# Edits to a nanobody designed against a Spirurina PDZ protein

The starting design was a nanobody (VHH) modeled with its CDR loops and part of its framework against a PDZ domain-containing protein from Spirurina. All structures and outcomes were computed, and none was tested experimentally.

Target sequence: MQKRLLFLSFWRPTADPAQFSYSQDPEEVQLTKGSLGVGLALDGGRGSVFGDRPIVVKRIFEGGSAARSGRVKVGDQVLAIDGIDVTGMSYLEATKTLRSRPQGPITMIIRSRLL

Starting nanobody: QVQLVESGGGSVQAGGSLRLSCAASGNTSSIDYMGWFRQGPGKEREGVASIDLDLGIRYYTDSVKGRFTISQDNAKNTIYLQMNSLKPEDTAMYFCAGQVPTDVGGDEHEKTIYWGRGTQVTVSS

Backbone model:
């Protein structure tokens, strides 16, 4: 315990506003969670070593449900998973929320990244 | 495994400039985030600037905005910190950090943070 925790103060860096934006209107997307998941990985969140950031889609795995839907892309912000609001969560909390969903349909609320 | 090596530190008078480099080696294609942190005498380490290597989004702490610029090379294995208009309060050991996600199964991955050994920046008045 004593030597492991590299404790950094929470810091809230800001991105240059011209670098990205999100759609104003959230969109509902239905994905299917199989035994290997929905086929995407999240990133960001509160308390990140590199500063607080939105929960976003980081990777979409080829052949997975997310890829087949065509409705999500890398950089999209995730607002909710099966009605559970993730916008205030850490990376670990958001990932556990996604991982804890039963196999079958999963509903996500997203905002599309506009560049 | 990833190794990070900082360079470019040194002494400069207030108002001057320095350019730090952080070279990554090893499994560098797995790094998805890199950044600069600093620790002044008797202070805790604090974040300075970071960059999402996949999306190119750059982040800065307020005290360096407009003075410092983080950038990356095309191979995404080296990042830089251009430090302009340096002030004595910028005096610190500057550390590079890199984040590597490692799959643990399903839609989850662990995040490992690698740190460089640091490079000293000293700004005299």
């Amino acid at each position: 315990m004593q030597k492991r925790l590299l404790f950094l103060s929470f810091w809230r860096p800001t991105a240059d506003p011209a670098q990205f934006s999100y759609s104003q209107d959230p969109e509902e997307v239905q994905l299917t969670k199989g035994s290997l998941g929905v086929g995407l990985a999240l990133d960001g969140g509160r308390g990140s070593v590199f500063g607080d950031r939105p929960i976003v889609v980081k990777r979409i795995f080829e052949g997975g449900s997310a890829a087949r839907s065509g409705r999500v892309k890398v950089g999209d912000q995730v607002l909710a998973i099966d009605g559970i609001d993730v916008t205030g969560m850490s990376y670990l909390e958001a990932t556990k929320t996604l991982r804890s969903r039963p196999q079958g349909p999963i509903t996500m609320i997203i905002r599309s990244r506009l560049l | 495994q990833v190794q990070l090596v900082e360079s470019g530190g040194g002494s400069v008078q207030a108002g001057g400039s320095l350019r730090l480099s952080c070279a990554a080696s090893g499994n560098t294609s797995s790094i998805d985030y890199m950044g600069w942190f600093r620790q002044g005498p008797g202070k805790e380490r604090e974040g300075v600037a970071s960059i999402d290597l996949d999306l190119g989004i750059r982040y800065y702490t307020d005290s360096v905005k407009g003075r410092f610029t983080i950038s990356q090379d095309n191979a995404k294995n080296t990042i830089y910190l251009q430090m302009n208009s340096l002030k004595p309060e910028d005096t610190a050991m500057y550390f590079c950090a890199g984040q590597v996600p490692t799959d643990v199964g399903g839609d989850e991955h662990e995040k490992t943070i690698y740190w460089g050994r640091g490079t000293q920046v000293t700004v005299s008045s």

Numbering runs sequentially along each chain and follows no antibody scheme. In the binder's CDR3, D107 hydrogen-bonded to the backbone of target V38, G39 and L40, while E108 and K111 formed salt bridges with target R99 and D43, respectively. In CDR2, D52 and D54 paired with target K58, and Y59 lay against target P13, A15 and R53. Binder Y33, F37, S50, A97 and Q99 gathered around target F50, an aromatic loop residue. Every edit was made in the binder and judged against the incumbent, the best design up to that point.

## Trial 1. S50R, I57L, D107E

Together, S50R, I57L and D107E were predicted to be strongly deleterious. Binder S50 had touched target F50, I57 had touched target F20, and D107 had engaged the target's V38–L40 backbone. The longer arginine or glutamate may have fitted poorly, but the variant could not be placed reliably enough to tell.

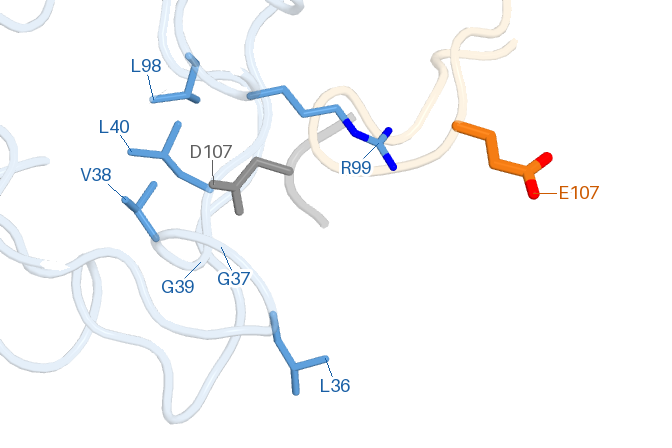
D107E, overlaid on the earlier design's pose near target G37–L40, with the old side chain gray, the new one orange and target residues blue. The close-ups each come from a single predicted structure, whose polar contacts are dashed; only those that persist from model to model count as bonds in the text.

## Trial 2. D32G, I113L

The pair D32G and I113L was predicted to be deleterious. Binder D32 had rested against target K58, close to the like charge of target D43, and I113 had contacted target V49. Removing the possible repulsion brought no net gain in this pairing, and an uncertain pose left the cause unresolved.

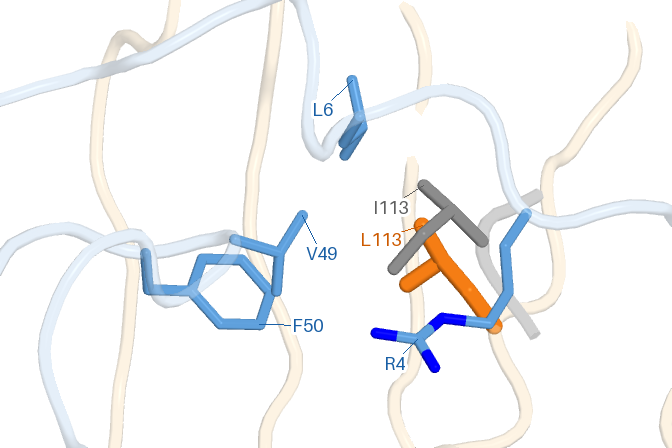
I113L near target L6, V49 and F50.

## Trial 3. G35I, D54E

For G35I with D54E, the predicted effect was deleterious. Binder G35 had only grazed target F50, whereas D54 had formed a salt bridge with target K58. Both edits added bulk without altering charge, which suggested a problem of fit, although no dependable pose emerged.

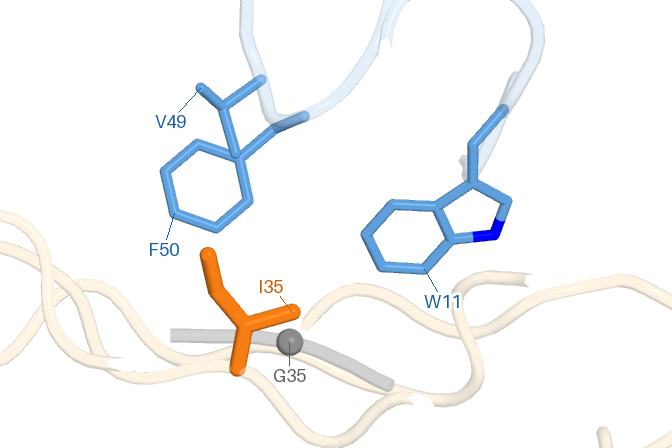
G35I beside target W11, V49 and F50.

## Trial 4. D103L, H109L

Combining D103L and H109L was predicted to be beneficial, and the variant became the incumbent. Binder D103 had made little contact with target R59, while L103 lay against target F61. Binder L109 kept the histidine's contact with target A41 and its backbone hydrogen bond to target Y91, and also reached target K58. The added nonpolar contact plausibly outweighed the loss of binder D52's salt bridge to target K58 and D107's hydrogen bond to target G39. Binder D52 was also no longer close to the negative charge of target D43.

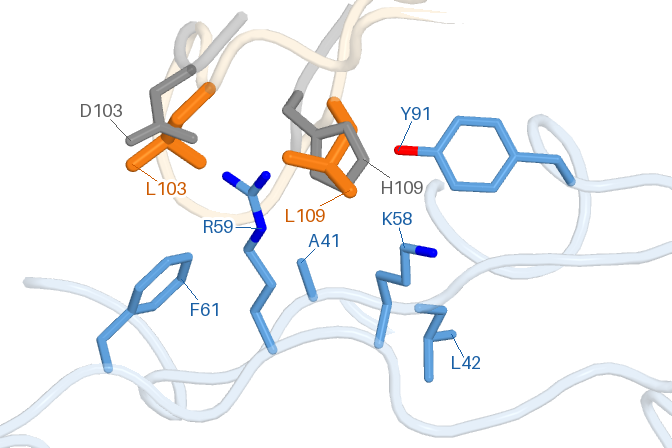
H109L and D103L among target A41, K58, R59, F61 and Y91.

## Trial 5. D54N, E108R, I113N

The set D54N, E108R and I113N was predicted to be markedly deleterious. Binder D54 and E108 had paired with target K58 and R99, and I113 had touched target V49. The edits neutralized one acid, reversed the charge of the other and made a hydrophobic side chain polar. Any of these could have contributed, as the new binding mode was undetermined.

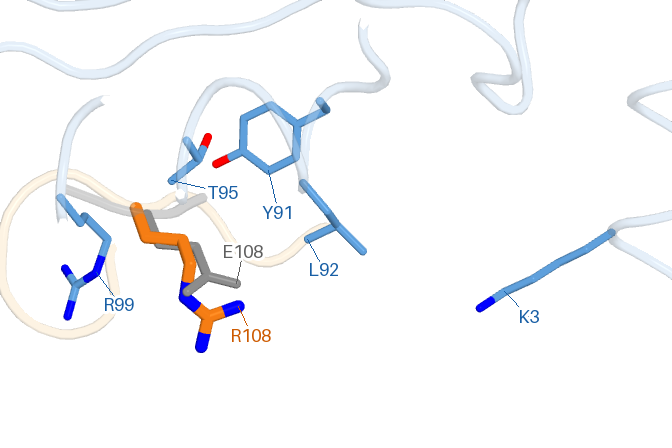
E108R near target Y91, T95 and R99.

## Trial 6. Y59T, D107L, K111Y

A strongly deleterious effect was predicted for Y59T, D107L and K111Y. The edits removed the ring lying along target P13–A15 and R53, the carboxylate bonded to the backbone of target V38, and the charge paired with target D43. The modeled complex was too uncertain to show what replaced these contacts.

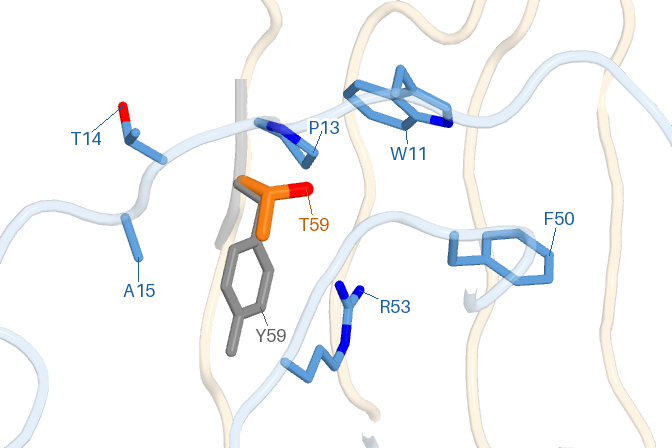
Y59T, overlaid on the earlier design's pose near target P13, T14, A15 and R53.

## Trial 7. L103Y

The single edit L103Y was predicted to be beneficial and was carried forward. Like leucine, the tyrosine contacted target F61, where an aromatic ring may have offered a better-matched surface. Nearby, binder G106 gained a backbone hydrogen bond to target R99 and D107 settled against target G37 and V38, so the benefit may also have reflected better seating of CDR3.

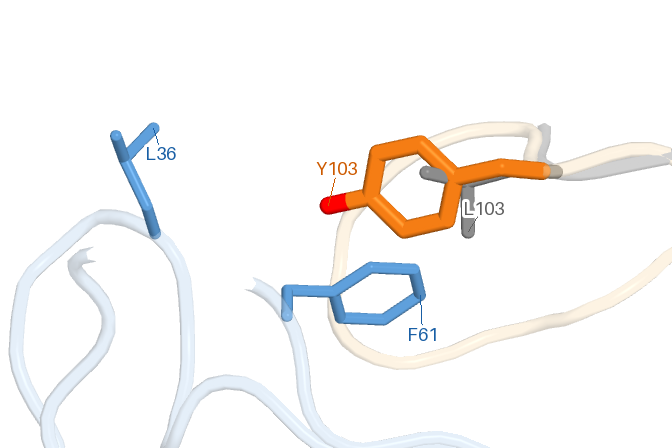
L103Y beside target L36 and F61.

## Trial 8. Q99R

On its own, Q99R was predicted to be deleterious. The binder's new arginine kept the contact with target F50 and gained a salt bridge to target D43, but it also approached target K58. In this background, repulsion from that lysine may have outweighed the new pairing.

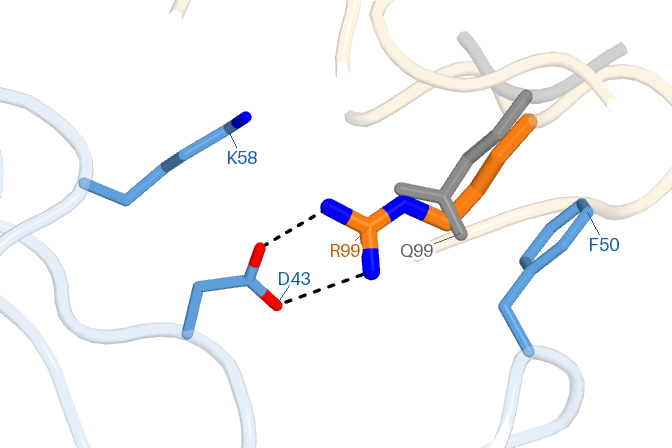
Q99R among target D43, F50 and K58.

## Trial 9. Y59D, D107N, E108D

Introducing Y59D, D107N and E108D was predicted to be severely deleterious. Binder D59 formed a salt bridge with target R53 but gave up the tyrosine's broad packing. Binder N107 touched target G39 and F61 without the aspartate's hydrogen bonds to the V38–L40 backbone. The shorter D108 still paired with target R99 but no longer reached target T95. Backbone hydrogen bonds from binder R58 and Y60 to target Q19 and T14 also disappeared, suggesting a widely disturbed interface.

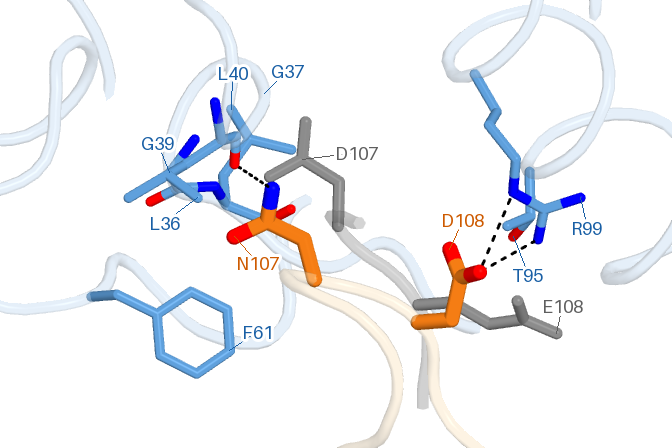
D107N and E108D near target G39, L40, F61, T95 and R99.

## Trial 10. Y33E, I113N

Y33E and I113N were jointly predicted to be deleterious. Binder E33 stayed against target F50 and traded the tyrosine's packing and hydrogen bond with target R53 for a salt bridge. Binder N113 touched target V49, whereas the incumbent's isoleucine had touched F50. Burying polar groups beside these hydrophobic target residues probably carried a cost.

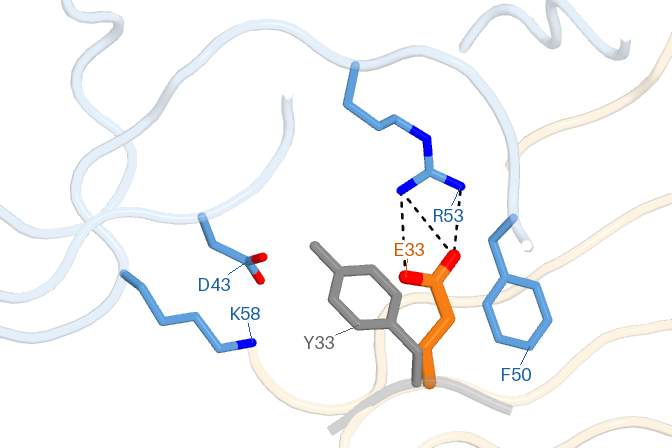
Y33E near target D43, F50, R53 and K58.

## Trial 11. L109Y, K111F

The prediction for L109Y with K111F was strongly deleterious. Binder Y109 retained its interactions with target A41 and Y91 but exchanged target K58 and R59 for F61. Binder F111 still touched target Y91 and lost the salt bridge to target D43. Binder G106 also lost its hydrogen bond to target R99, so the rings may have displaced CDR3.

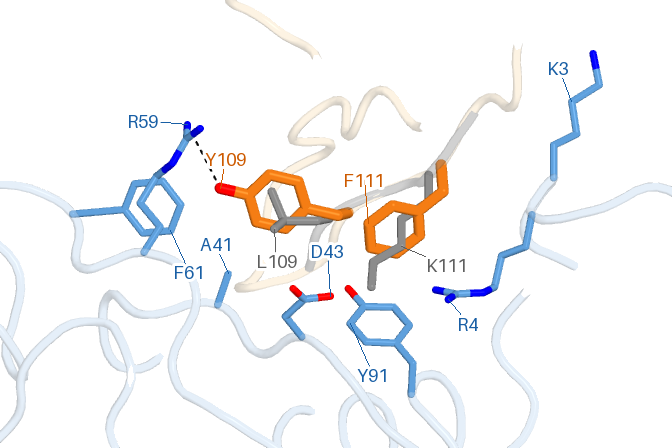
L109Y and K111F among target A41, D43, F61 and Y91.

## Trial 12. Q99R, Y103L, G106P

Q99R, Y103L and G106P were together predicted to be beneficial, giving a new incumbent. Binder R99 again paired with target D43 close to target K58, and L103 maintained the contact with target F61. Binder P106 preserved the backbone hydrogen bond to target R99 and added contact with target L36, while framework E44 and R45 reached target S9 and L8.

Because Q99R alone had been unfavorable and Y103L undid an earlier gain, the proline was a plausible contributor, perhaps by stiffening the loop. It was never tried alone, however, and the edits may have depended on one another.

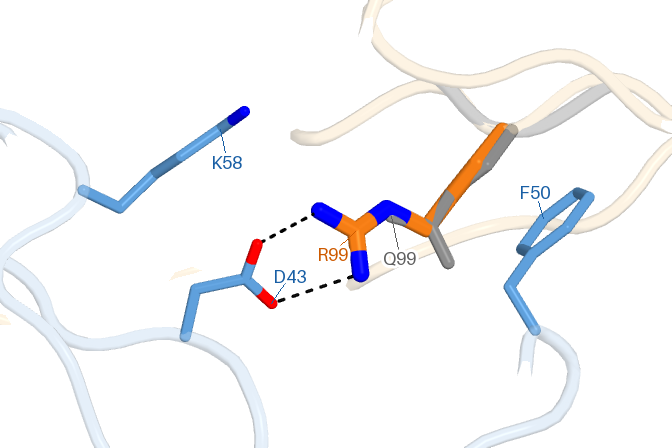
Q99R beside target D43, F50 and K58.

## Trial 13. P101L, K111M

A beneficial effect was predicted for P101L with K111M, and both were retained. Binder P101 had contacted target R59, whereas L101 lay against target K58. Binder M111 rested against target D43 and Y91, giving up the lysine's salt bridge to D43 and hydrogen bond to the target L42 backbone. Binder D52 and D54 gained salt bridges to target K58 and R59, respectively, although the new framework contacts were lost. With binder R99 already paired to target D43, a flexible, uncharged residue may have sufficed at position 111.

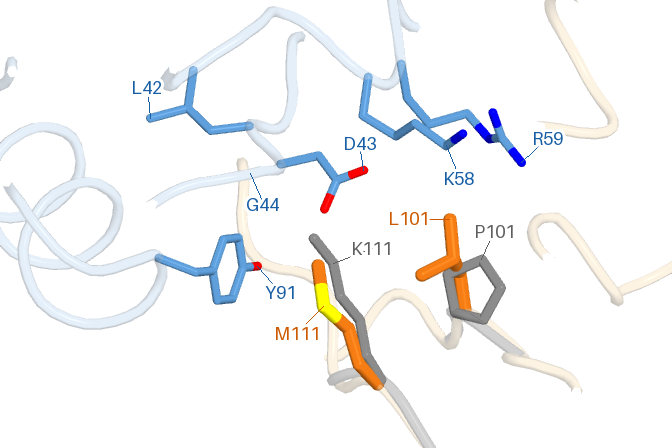
K111M and P101L near target L42, D43, K58, R59 and Y91.

## Trial 14. R58K, G98W, R99E

The combination of R58K, G98W and R99E was predicted to be highly deleterious. Binder position 58 kept its backbone hydrogen bond to target Q19 but lost its packing there. Binder W98 found no consistent partner, where glycine had brushed target F50. Binder E99 lost the salt bridge to target D43 and most of the contact with F50, and its negative charge may have been repelled by D43.

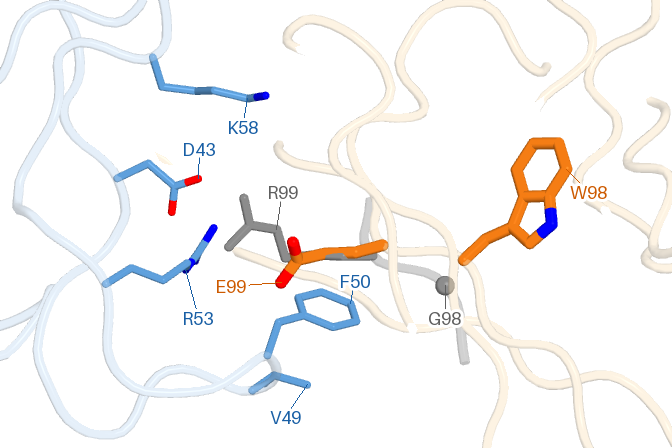
R99E and G98W near target D43, F50, R53 and K58.

## Trial 15. D52R, L55D, L109F

D52R, L55D and L109F were predicted to be strongly deleterious as a group. Binder D52 had paired with target K58, L55 had touched target R113, and L109 had contacted target A41 and Y91. Charge reversal beside the lysine and crowding at position 109 were possible causes, but no trustworthy pose was available to distinguish them.

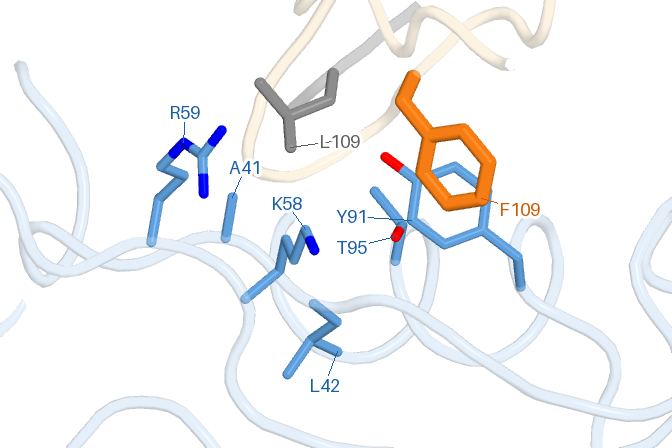
L109F, overlaid on the earlier design's pose near target A41, K58 and Y91.

## Trial 16. D54H, D107E

Pairing D54H with D107E was predicted to be markedly deleterious. Binder H54 made no lasting contact in place of the salt bridges to target K58 and R59, and binder D52 also lost its pairing with K58. Binder E107 kept the hydrogen bonds to the target's V38–L40 backbone but lost contact with target L98, while P106 lost its bond to target R99. Either the weakened charge pairing or the longer side chain could have been responsible.

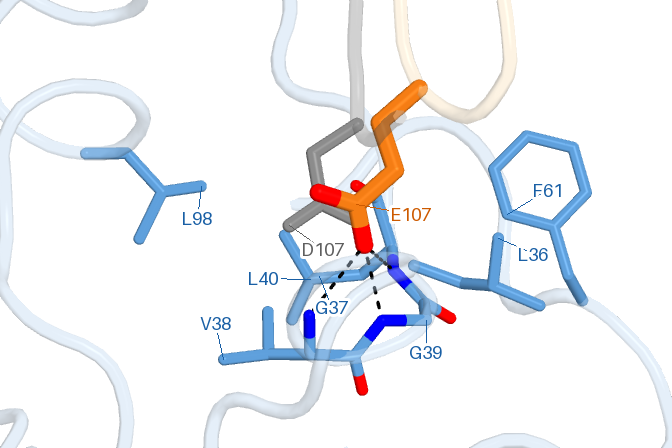
D107E beside target G37, V38, G39, L40 and L98.

## The final design

The best design came from trial 13 and carried Q99R, P101L, D103L, G106P, H109L and K111M, all in CDR3. It was predicted to be far better than the starting nanobody, and its interface was modeled with confidence.

Final nanobody: QVQLVESGGGSVQAGGSLRLSCAASGNTSSIDYMGWFRQGPGKEREGVASIDLDLGIRYYTDSVKGRFTISQDNAKNTIYLQMNSLKPEDTAMYFCAGRVLTLVGPDELEMTIYWGRGTQVTVSS

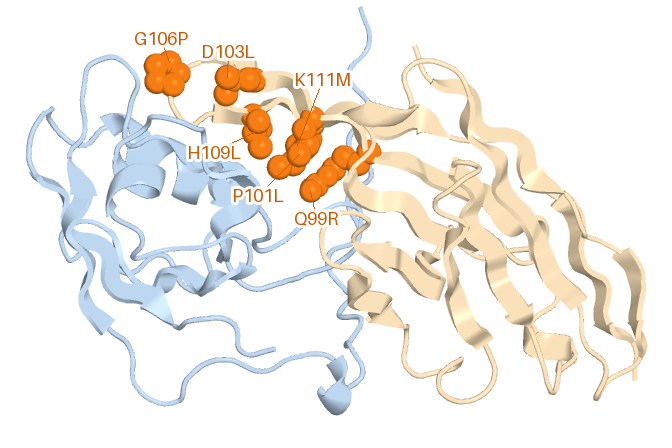
The final complex, with the target pale blue, the binder pale orange and side chains that differ from the start shown as orange spheres.

## What the predictions favored

The predictions favored keeping a set of polar anchors on the binder: D107 against the target's V38–L40 backbone, E108 opposite target R99, and D52 and D54 facing the basic patch of target K58 and R59. They also favored keeping Y33, Y59 and the hydrophobic I113 around target P13–A15, V49, F50 and R53. Every variant that altered one of these residues fared worse, even when charge was conserved, although each also carried other edits.

The predicted gains came mostly with nonpolar side chains in CDR3: leucine at 101 and 109 near target K58 and A41, leucine or tyrosine at 103 against target F61, proline at 106 beside target L36, and methionine at 111 against target Y91. Tyrosine was preferred at 103 in the only direct comparison. Arginine at binder position 99 paired with target D43 but was favored only alongside other edits.

The predictions argued against combinations that placed aromatic rings at 109 or 111, put bulky residues in place of binder G35, S50 or G98, or removed the acidic anchors. A new salt bridge was no assurance of a predicted gain when it displaced packing or brought like charges together.